The target is the Type I restriction enzyme R protein N-terminal domain-containing protein from Crocinitomicaceae.

Target sequence: MFPLLNLPKAELKIKDQKIWDILRKKYVLLTPEEWVRQHYIHYMTTYLGYSKNLMKSEYQVKYNQMAKRCDIVLFNTLLKPTVIVECKAPHIKITADTFYQIAKYHATLNADLLILTNGIQHVHALINSKENKIDFIQEPLTMAQLNDFTT

Starting design, a 71-residue minibinder: MSFFFSSGEIPKTPAEKKEFALEKGLEVLKERGKESKLEKLKKEINSNDDIFKSSNFIFIFFFLLYFILIN

Modelled complex:
């Protein structure tokens, strides 16, 4: 249920079948998807320079008048969404169909970097609306690189 | 891998979006020497009718095209 991921090793807090969520500051049920999500949050904060104070998990987004929850949203210092991450359990294949949910969040949030991950495969799409360009990059941007991209 | 699109080529109707997907998709496949994937592209376009009704069609289409190219 908790396979080796293609993400940096993380020192995660696990207690009684729950895992510590550093963004919501509480223990939540440890599932394969939550294993991926907490690893990705650790990757972003520890290795990529993102501030946890600018990140939210299970962020409510309205789409077609229904409330939906986006797995991870990063905001810039102007409090605008800039990164969206959708996490899937490791056994869920990343295909075009699995991307449809993150596209709905993007339609509402208009983020610059979209990440879809199952902890094994990662897809990173960088949206440049000024140049009418979509760039599928091999690694996510660091916070510094993202700031340079958005200025 | 980067995809570019012209602001003047932004399709509006589902029919225009489907035509754009076929034409742009073929163009990209030819540029990358991947014409052999044309039938897969046609299959995916025809099985994903809902993307042509979406306001984020361009993004979804280029994701689809990306997955076709890397597989």
């Amino acid at each position: 249920m908790f396979p080796l991921l293609n993400l940096p090793k993380a020192e995660l807090k696990i207690k009684d079948q729950k895992i510590w969520d550093i963004l919501r500051k509480k223990y939540v049920l440890l599932t394969p998807e939550e294993w991926v999500r907490q690893h990705y949050i650790h990757y972003m904060t520890t290795y990529l320079g993102y501030s946890k104070n600018l990140m939210k998990s299970e962020y409510q987004v309205k789409y077609n008048q229904m409330a939906k929850r986006c797995d991870i949203v990063l905001f810039n210092t102007l409090l605008k969404p800039t990164v969206i991450v959708e996490c899937k359990a490791p056994h869920i294949k990343i295909t075009a169909d699995t991307f449809y949910q993150i596209a709905k969040y993007h339609a509402t949030l208009n983020a610059d970097l979209l990440i879809l991950t199952n902890g094994i495969q990662h897809v990173h799409a960088l949206i440049n609306s000024k140049e009418n360009k979509i760039d599928f990059i091999q690694e996510p941007l660091t916070m510094a690189q993202l700031n340079d991209f958005t200025t | 891998m980067s995809f570019f699109f012209s602001s003047g080529e932004i399709p509006k109707t589902p029919a225009e979006k489907k035509e754009f997907a076929l034409e742009k998709g073929l163009e990209v496949l030819k540029e990358r020497g991947k014409e052999s994937k044309l039938e897969k592209l046609k299959k995916e376009i025809n099985s994903n009718d809902d993307i042509f009704k979406s306001s984020n069609f361009i993004f979804i289409f280029f994701f689809l095209l990306y997955f076709i190219l890397i597989n």

Every structure and every shift in binding described here was computed, not measured in a laboratory.

### Round 1: F62→Y

If F62→Y were made, binding of this binder to the target would probably be untouched. Position 62 lies on the binder's helix 4, where F62 rests against the target's I134. Y62 rests against the same residue. Tyrosine keeps the aromatic ring and adds a hydroxyl, so the greasy contact probably survives the swap. The working design keeps F62.

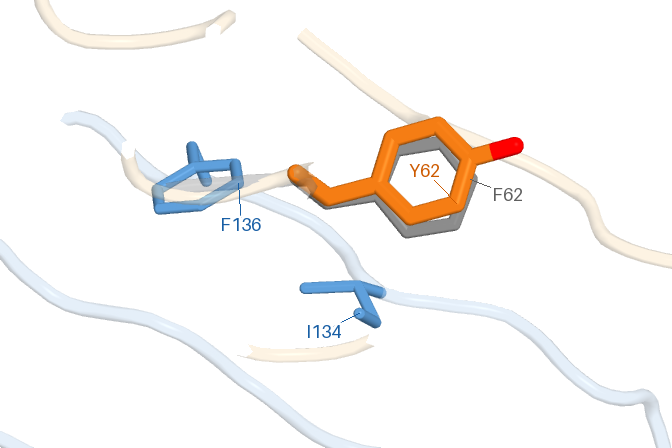
Close-up of F62→Y near the target's I134 and F136, with the old side chain in gray, the new one in orange and target residues in blue. Only one of the repeated predictions is pictured each time, with dashes for its possible hydrogen bonds; the text follows the consensus of the predictions, so the two can differ.

### Round 2: Y66→L

In this binder, Y66→L is predicted to reduce binding, and by a wide margin. Y66, also on helix 4, lies against the target's V123 and F136. With L66, the model no longer settles on a trustworthy placement of the binder, so there are no new contacts to read. Leucine is greasy but has no aromatic ring, and that loss may matter beside F136. Y66 stays.

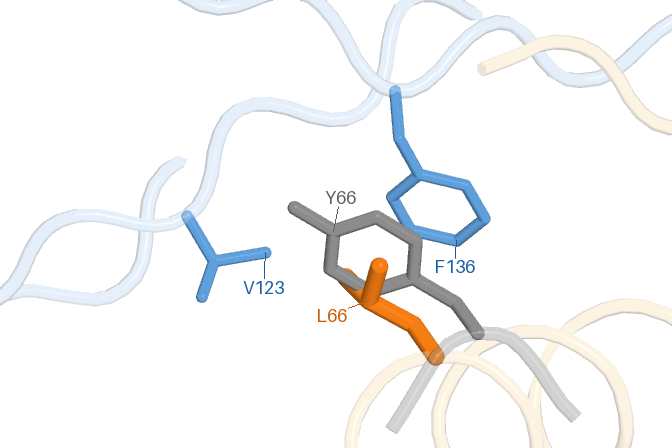
Close-up of Y66→L, with the target's V123 and F136.

### Round 3: K17→R

The K17→R variant is set against the working design, and its predicted binding is found to be indistinguishable. Position 17 is on the binder's helix 1 and has no steady contact with the target, either as lysine or as arginine. Elsewhere, the binder's S2 picks up a contact with the target's K133. The swap preserves the positive charge at a site away from the interface, which probably explains the small effect. K17 stays for now.

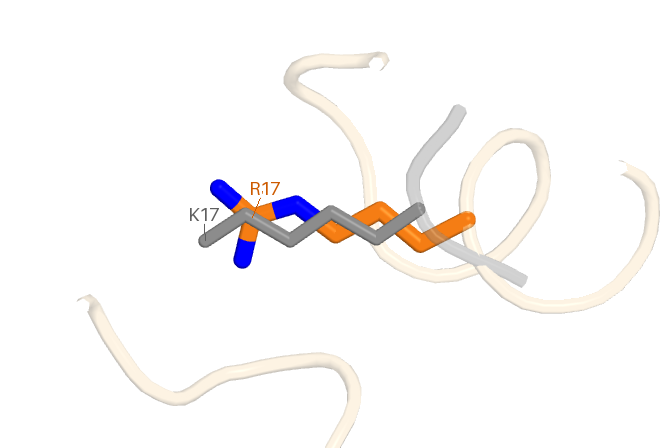
Close-up of K17→R, where no target residue is close enough to be drawn.

### Round 4: F4→D, Y66→L and F67→D

In the variant with F4→D, Y66→L and F67→D, predicted recognition of the target is far poorer than in the working design. F4, on strand 1, lies along the target's K133. On helix 4, Y66 meets V123 and F136, while F67 reaches I94, T95, A96 and V123. The variant gives no dependable pose. Y66→L alone was already predicted to be very costly, so this round cannot show what either aspartate adds. Still, a negative charge is an unlikely partner for the greasy patch under F67. All three swaps are dropped.

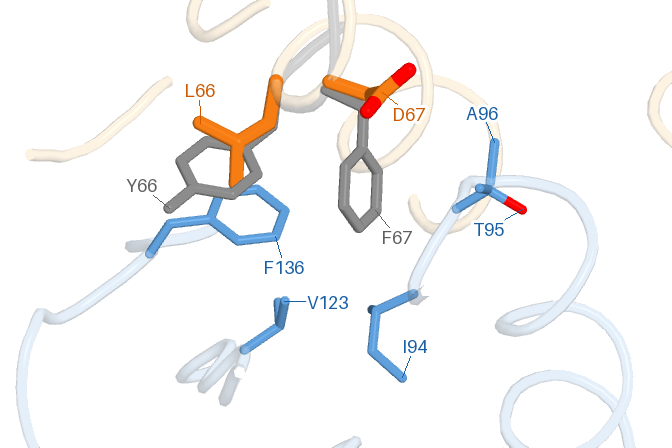
Close-up of Y66→L and F67→D, laid onto the earlier design's pose, with the target's I94, T95, A96, V123 and F136.

### Round 5: K17→R, N48→Y and F59→I

Mutant K17→R, N48→Y, F59→I; predicted target binding enhanced. R17 still has no steady contact. In a loop, N48 only grazes the target's D97, whereas Y48 lies against both A96 and D97. On helix 4, F59 touches I127, while I59 touches H106, I127 and I134. Isoleucine is smaller than phenylalanine but still greasy, which may suit its aliphatic neighbors. The swaps arrived together, so none can claim the gain. All three are carried forward.

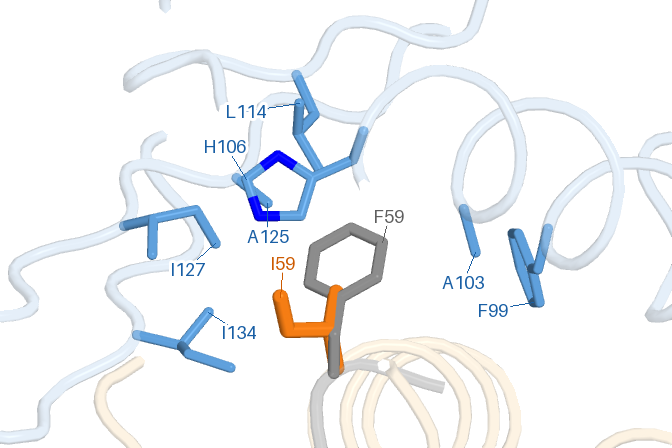
Close-up of F59→I, with the target's F99, A103, H106, L114, A125, I127 and I134.

### Round 6: Y48→F

If Y48→F were made, predicted binding to the target would probably be about the same. F48 keeps the loop's contact with the target's A96 but loses the one with D97. Phenylalanine is tyrosine without the hydroxyl, so that group probably contributes little here. The working design keeps Y48.

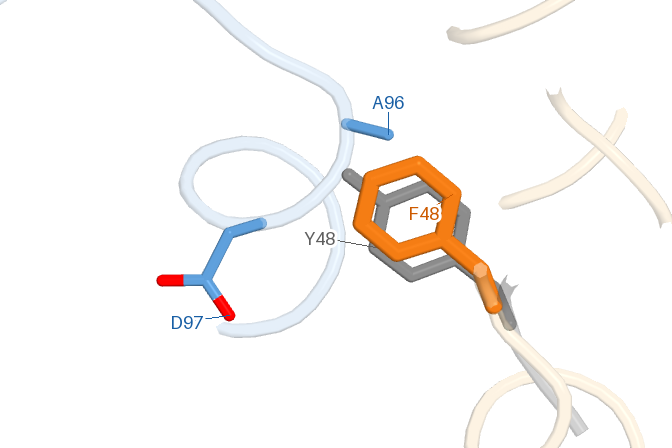
Close-up of Y48→F, with the target's A96 and D97.

### Round 7: Y48→N

In this binder, Y48→N is not predicted to alter binding appreciably. This swap restores the starting residue while leaving R17 and I59 in place. N48 rests against the target's A96. The binder's F63 gains I102 and L64 gains F99, while I59 loses I127. Since K17→R alone also made little difference, the gain in round 5 probably owes most to F59→I, though that swap was never tested by itself. Y48 stays.

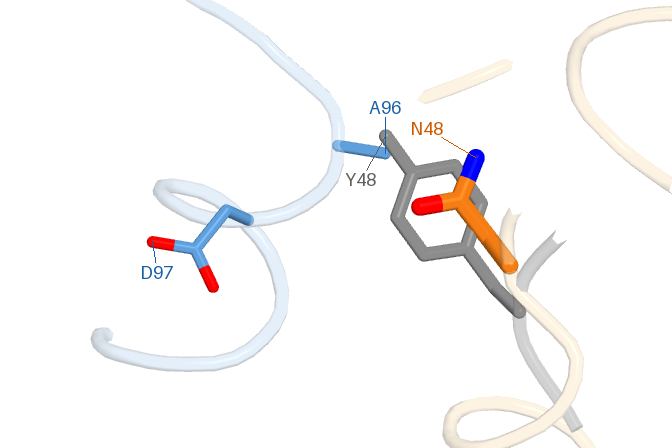
Close-up of Y48→N, with the target's A96 and D97.

### Round 8: F3→Y, F5→L and E44→P

The variant with F3→Y, F5→L and E44→P is set against the working design, and its predicted binding is found to be far inferior. F3 and F5 sit on strand 1, pairing backbone to backbone with the target's I134 and N132. F3 also covers F136, and F5 lies over N132, K133 and I134. E44, on helix 2, has no steady contact. The variant yields no reliable pose. Proline tends to disrupt helices, so E44→P may contribute, but the three effects cannot be separated. None is kept.

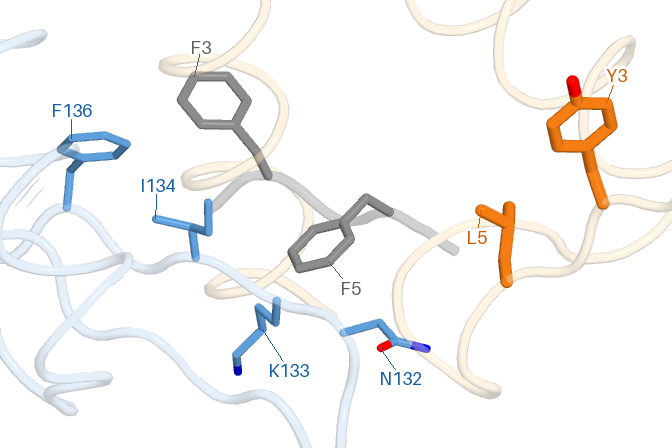
Close-up of F3→Y and F5→L, laid onto the earlier design's pose, with the target's N132, K133, I134 and F136.

### Round 9: Y48→E

In the Y48→E variant, predicted recognition of the target is about equal to that of the working design. E48 gives up the contacts with A96 and D97 and turns to the target's Y100, lying against it and forming a hydrogen bond. It also places a negative charge near D97, which is negative too. The new hydrogen bond may offset that repulsion. Y48 stays.

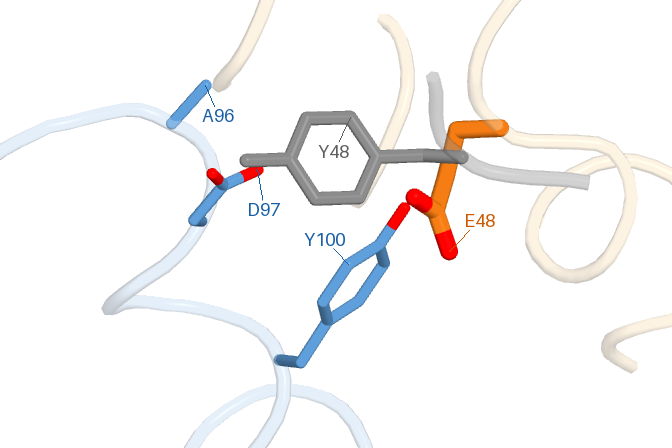
Close-up of Y48→E, with the target's A96, D97 and Y100.

### Round 10: L64→M

Mutant L64→M; predicted target binding enhanced. L64, on helix 4, has no steady contact with the target, and M64 does little more than graze A96 and Y100. Methionine is also greasy but more flexible, yet contacts this faint do not really explain the gain. M64 joins the working design.

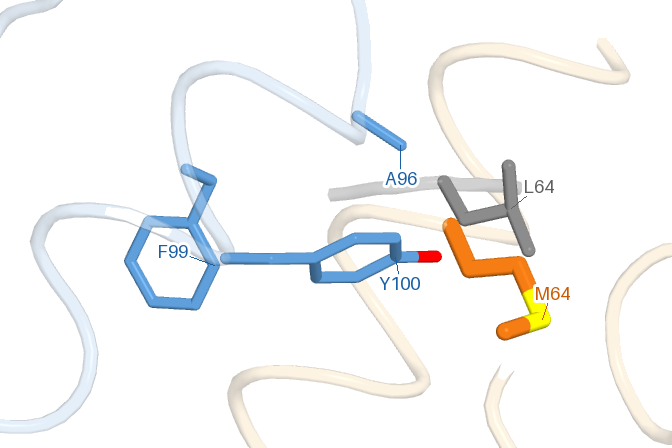
Close-up of L64→M, with the target's A96, F99 and Y100.

### Round 11: S7→A

If S7→A were made, binding of this binder to the target would probably be greatly improved. S7, at the end of strand 1, only brushes the target's N132, while A7 pairs with it backbone to backbone. The strand's pairing shifts as a whole: F3 moves from I134 to F136, and F5 from N132 to I134. M1 loses its backbone bond with F136, and F4 gains a contact with D135. Alanine is small and lacks serine's hydroxyl, which may make the new pairing easier to adopt. A7 is carried forward.

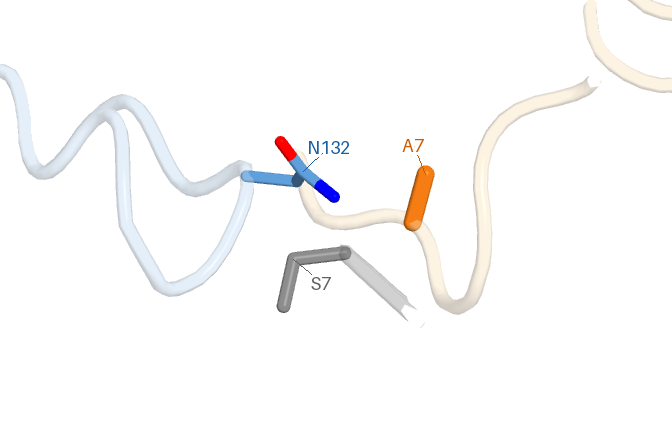
Close-up of S7→A, with the old binder laid onto the new pose and the target's N132 shown.

### Round 12: N56→D, I60→K and F63→L

In this binder, the trio N56→D, I60→K and F63→L is predicted to reduce binding severely. N56, in a loop, uses its side chain to hydrogen-bond to the backbone of the target's A103, and it also touches A107. D56 only skims A103 and K104. On helix 4, K60 keeps Y100 and A103 but loses F99, while L63 keeps F99 and F136 but loses L114, A125 and I134. The pose moves, and strand 1 returns to its earlier pairing. A charge and a smaller side chain probably suit this greasy surface poorly, but the blame cannot be divided. All three are dropped.

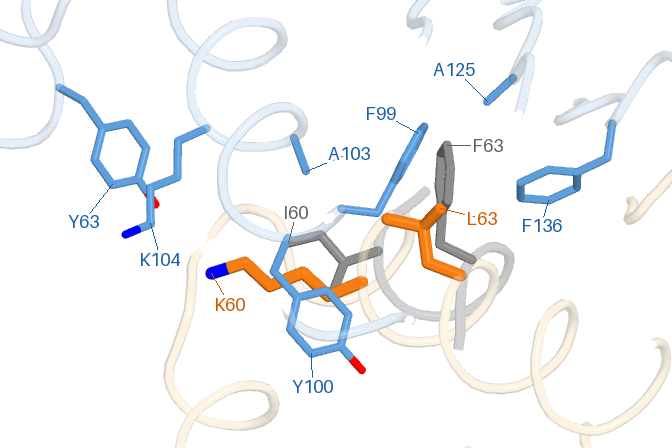
Close-up of I60→K and F63→L, with the target's Y63, F99, Y100, A103, K104, A125 and F136.

### Round 13: N56→F

The N56→F variant is set against the working design, and its predicted binding is found to be far inferior. F56 still touches the target's A107, but the hydrogen bond to A103's backbone is gone. Nearby, Y48 loses its hydrogen bond to D97, and I60 loses F99. Phenylalanine's side chain cannot form the kind of hydrogen bond asparagine made, which is the likeliest reason for the drop. N56 stays.

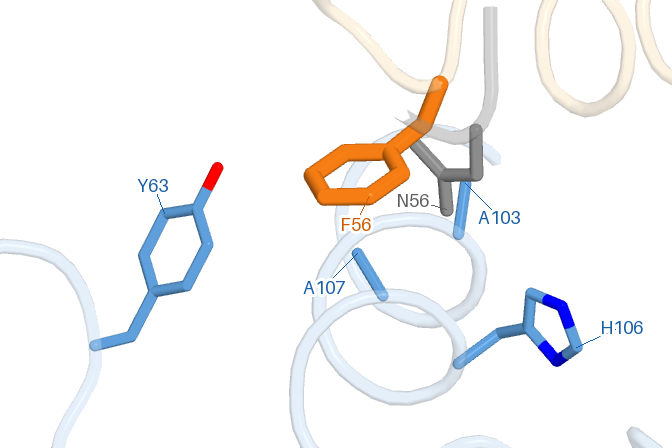
Close-up of N56→F, with the target's Y63, A103, H106 and A107.

### Round 14: A7→D, Y48→N and F63→L

In the variant with A7→D, Y48→N and F63→L, predicted recognition of the target is far poorer than in the working design. D7 hydrogen-bonds to the target's N132, but the backbone pairing there is lost, and strand 1 slips back to its earlier pairing. N48 bonds to Y100 instead of D97. L63 again keeps only F99 and F136. Y48→N was nearly neutral in an earlier background, so suspicion falls on the charge at 7 or the smaller side chain at 63, without separating them. All three are dropped.

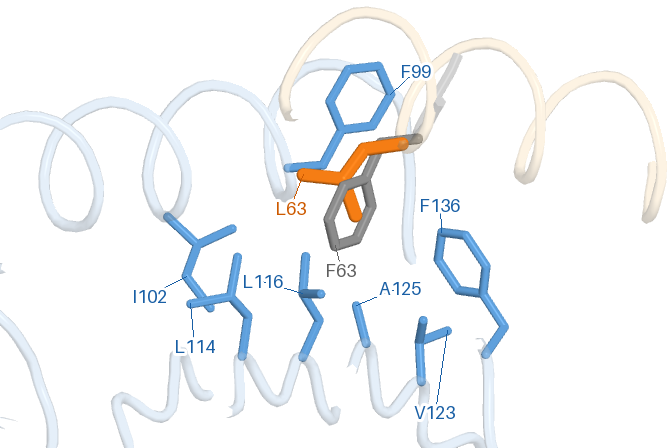
Close-up of F63→L, with the target's F99, I102, L114, L116, V123, A125 and F136.

### Round 15: N56→V

Mutant N56→V; predicted target binding greatly diminished. V56 lies against the target's A107 and T108, but its side chain cannot hydrogen-bond to A103's backbone. The binder's D50 gains a salt bridge with K104, evidently too little to compensate. As with phenylalanine, a greasy side chain probably fails here because it cannot replace that bond. N56 stays.

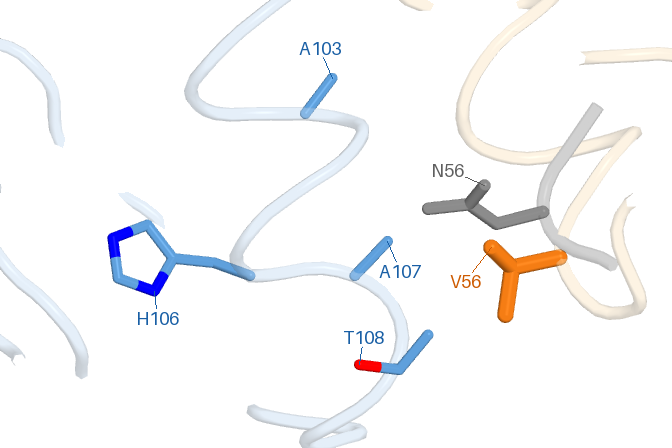
Close-up of N56→V, with the target's A103, H106, A107 and T108.

### Round 16: F4→W, A7→Y and F62→L

If F4→W, A7→Y and F62→L were made together, binding of this binder to the target would probably be badly compromised. Yet W4 keeps K133 and D135, L62 keeps I134, and Y7 keeps its backbone pairing with N132 while adding contacts with K133 and I134. The losses lie nearby: F3 leaves F136, F5 leaves I134 and I10 leaves N132. A bulky tyrosine at 7 may disturb its neighbors, but the contacts do not settle the cause. None is kept.

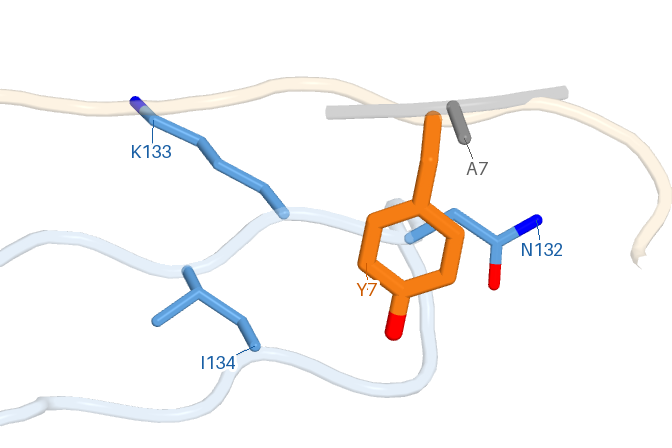
Close-up of A7→Y, with the target's N132, K133 and I134.

### The final design

The best design overall is the one reached in round 11. It carries S7→A, K17→R, N48→Y, F59→I and L64→M, and its predicted binding is far better than the starting design's.

Final design sequence: MSFFFSAGEIPKTPAERKEFALEKGLEVLKERGKESKLEKLKKEINSYDDIFKSSNFIIIFFFMLYFILIN

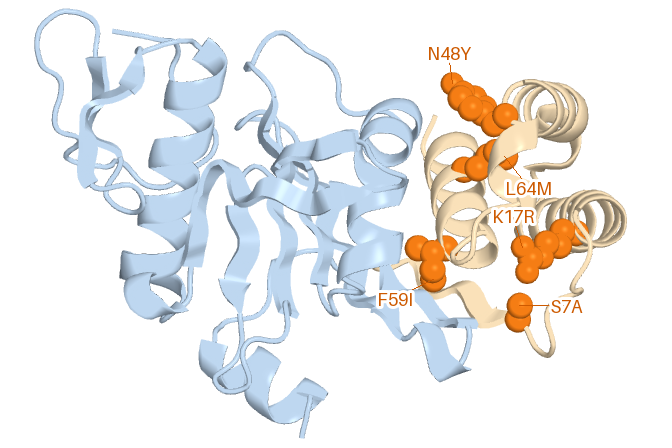
The whole final complex, with the target in pale blue, the binder in pale orange and the side chains that differ from the start as orange spheres.

### What this target wants from a binder

The predictions favor a binder that meets this target in two ways. First, strand 1 should pair its backbone with the target's N132, I134 and F136 through positions 3, 5 and 7. Position 7 favors small alanine over serine; aspartate and tyrosine there appeared only in losing groups. Phenylalanines at 3, 4 and 5 serve the final design, though their replacements were never tested alone.

Second, helix 4 should offer a greasy face to the target's F99, V123, A125, I134 and F136. Tyrosine at 66 is clearly favored over leucine. Isoleucine at 60 and phenylalanine at 63 and 67 look valuable, but their replacements came in groups. Isoleucine at 59 probably helps, methionine at 64 helps for reasons the contacts leave unclear, and 62 accepts phenylalanine or tyrosine.

Between them, position 56 needs asparagine's hydrogen bond to A103's backbone, which phenylalanine and valine cannot supply. Position 48 is tolerant, and 17 appears to matter little. The predictions advise against greasy replacements at 56 and, more tentatively, against charges on the greasy face of helix 4 or bulk at position 7.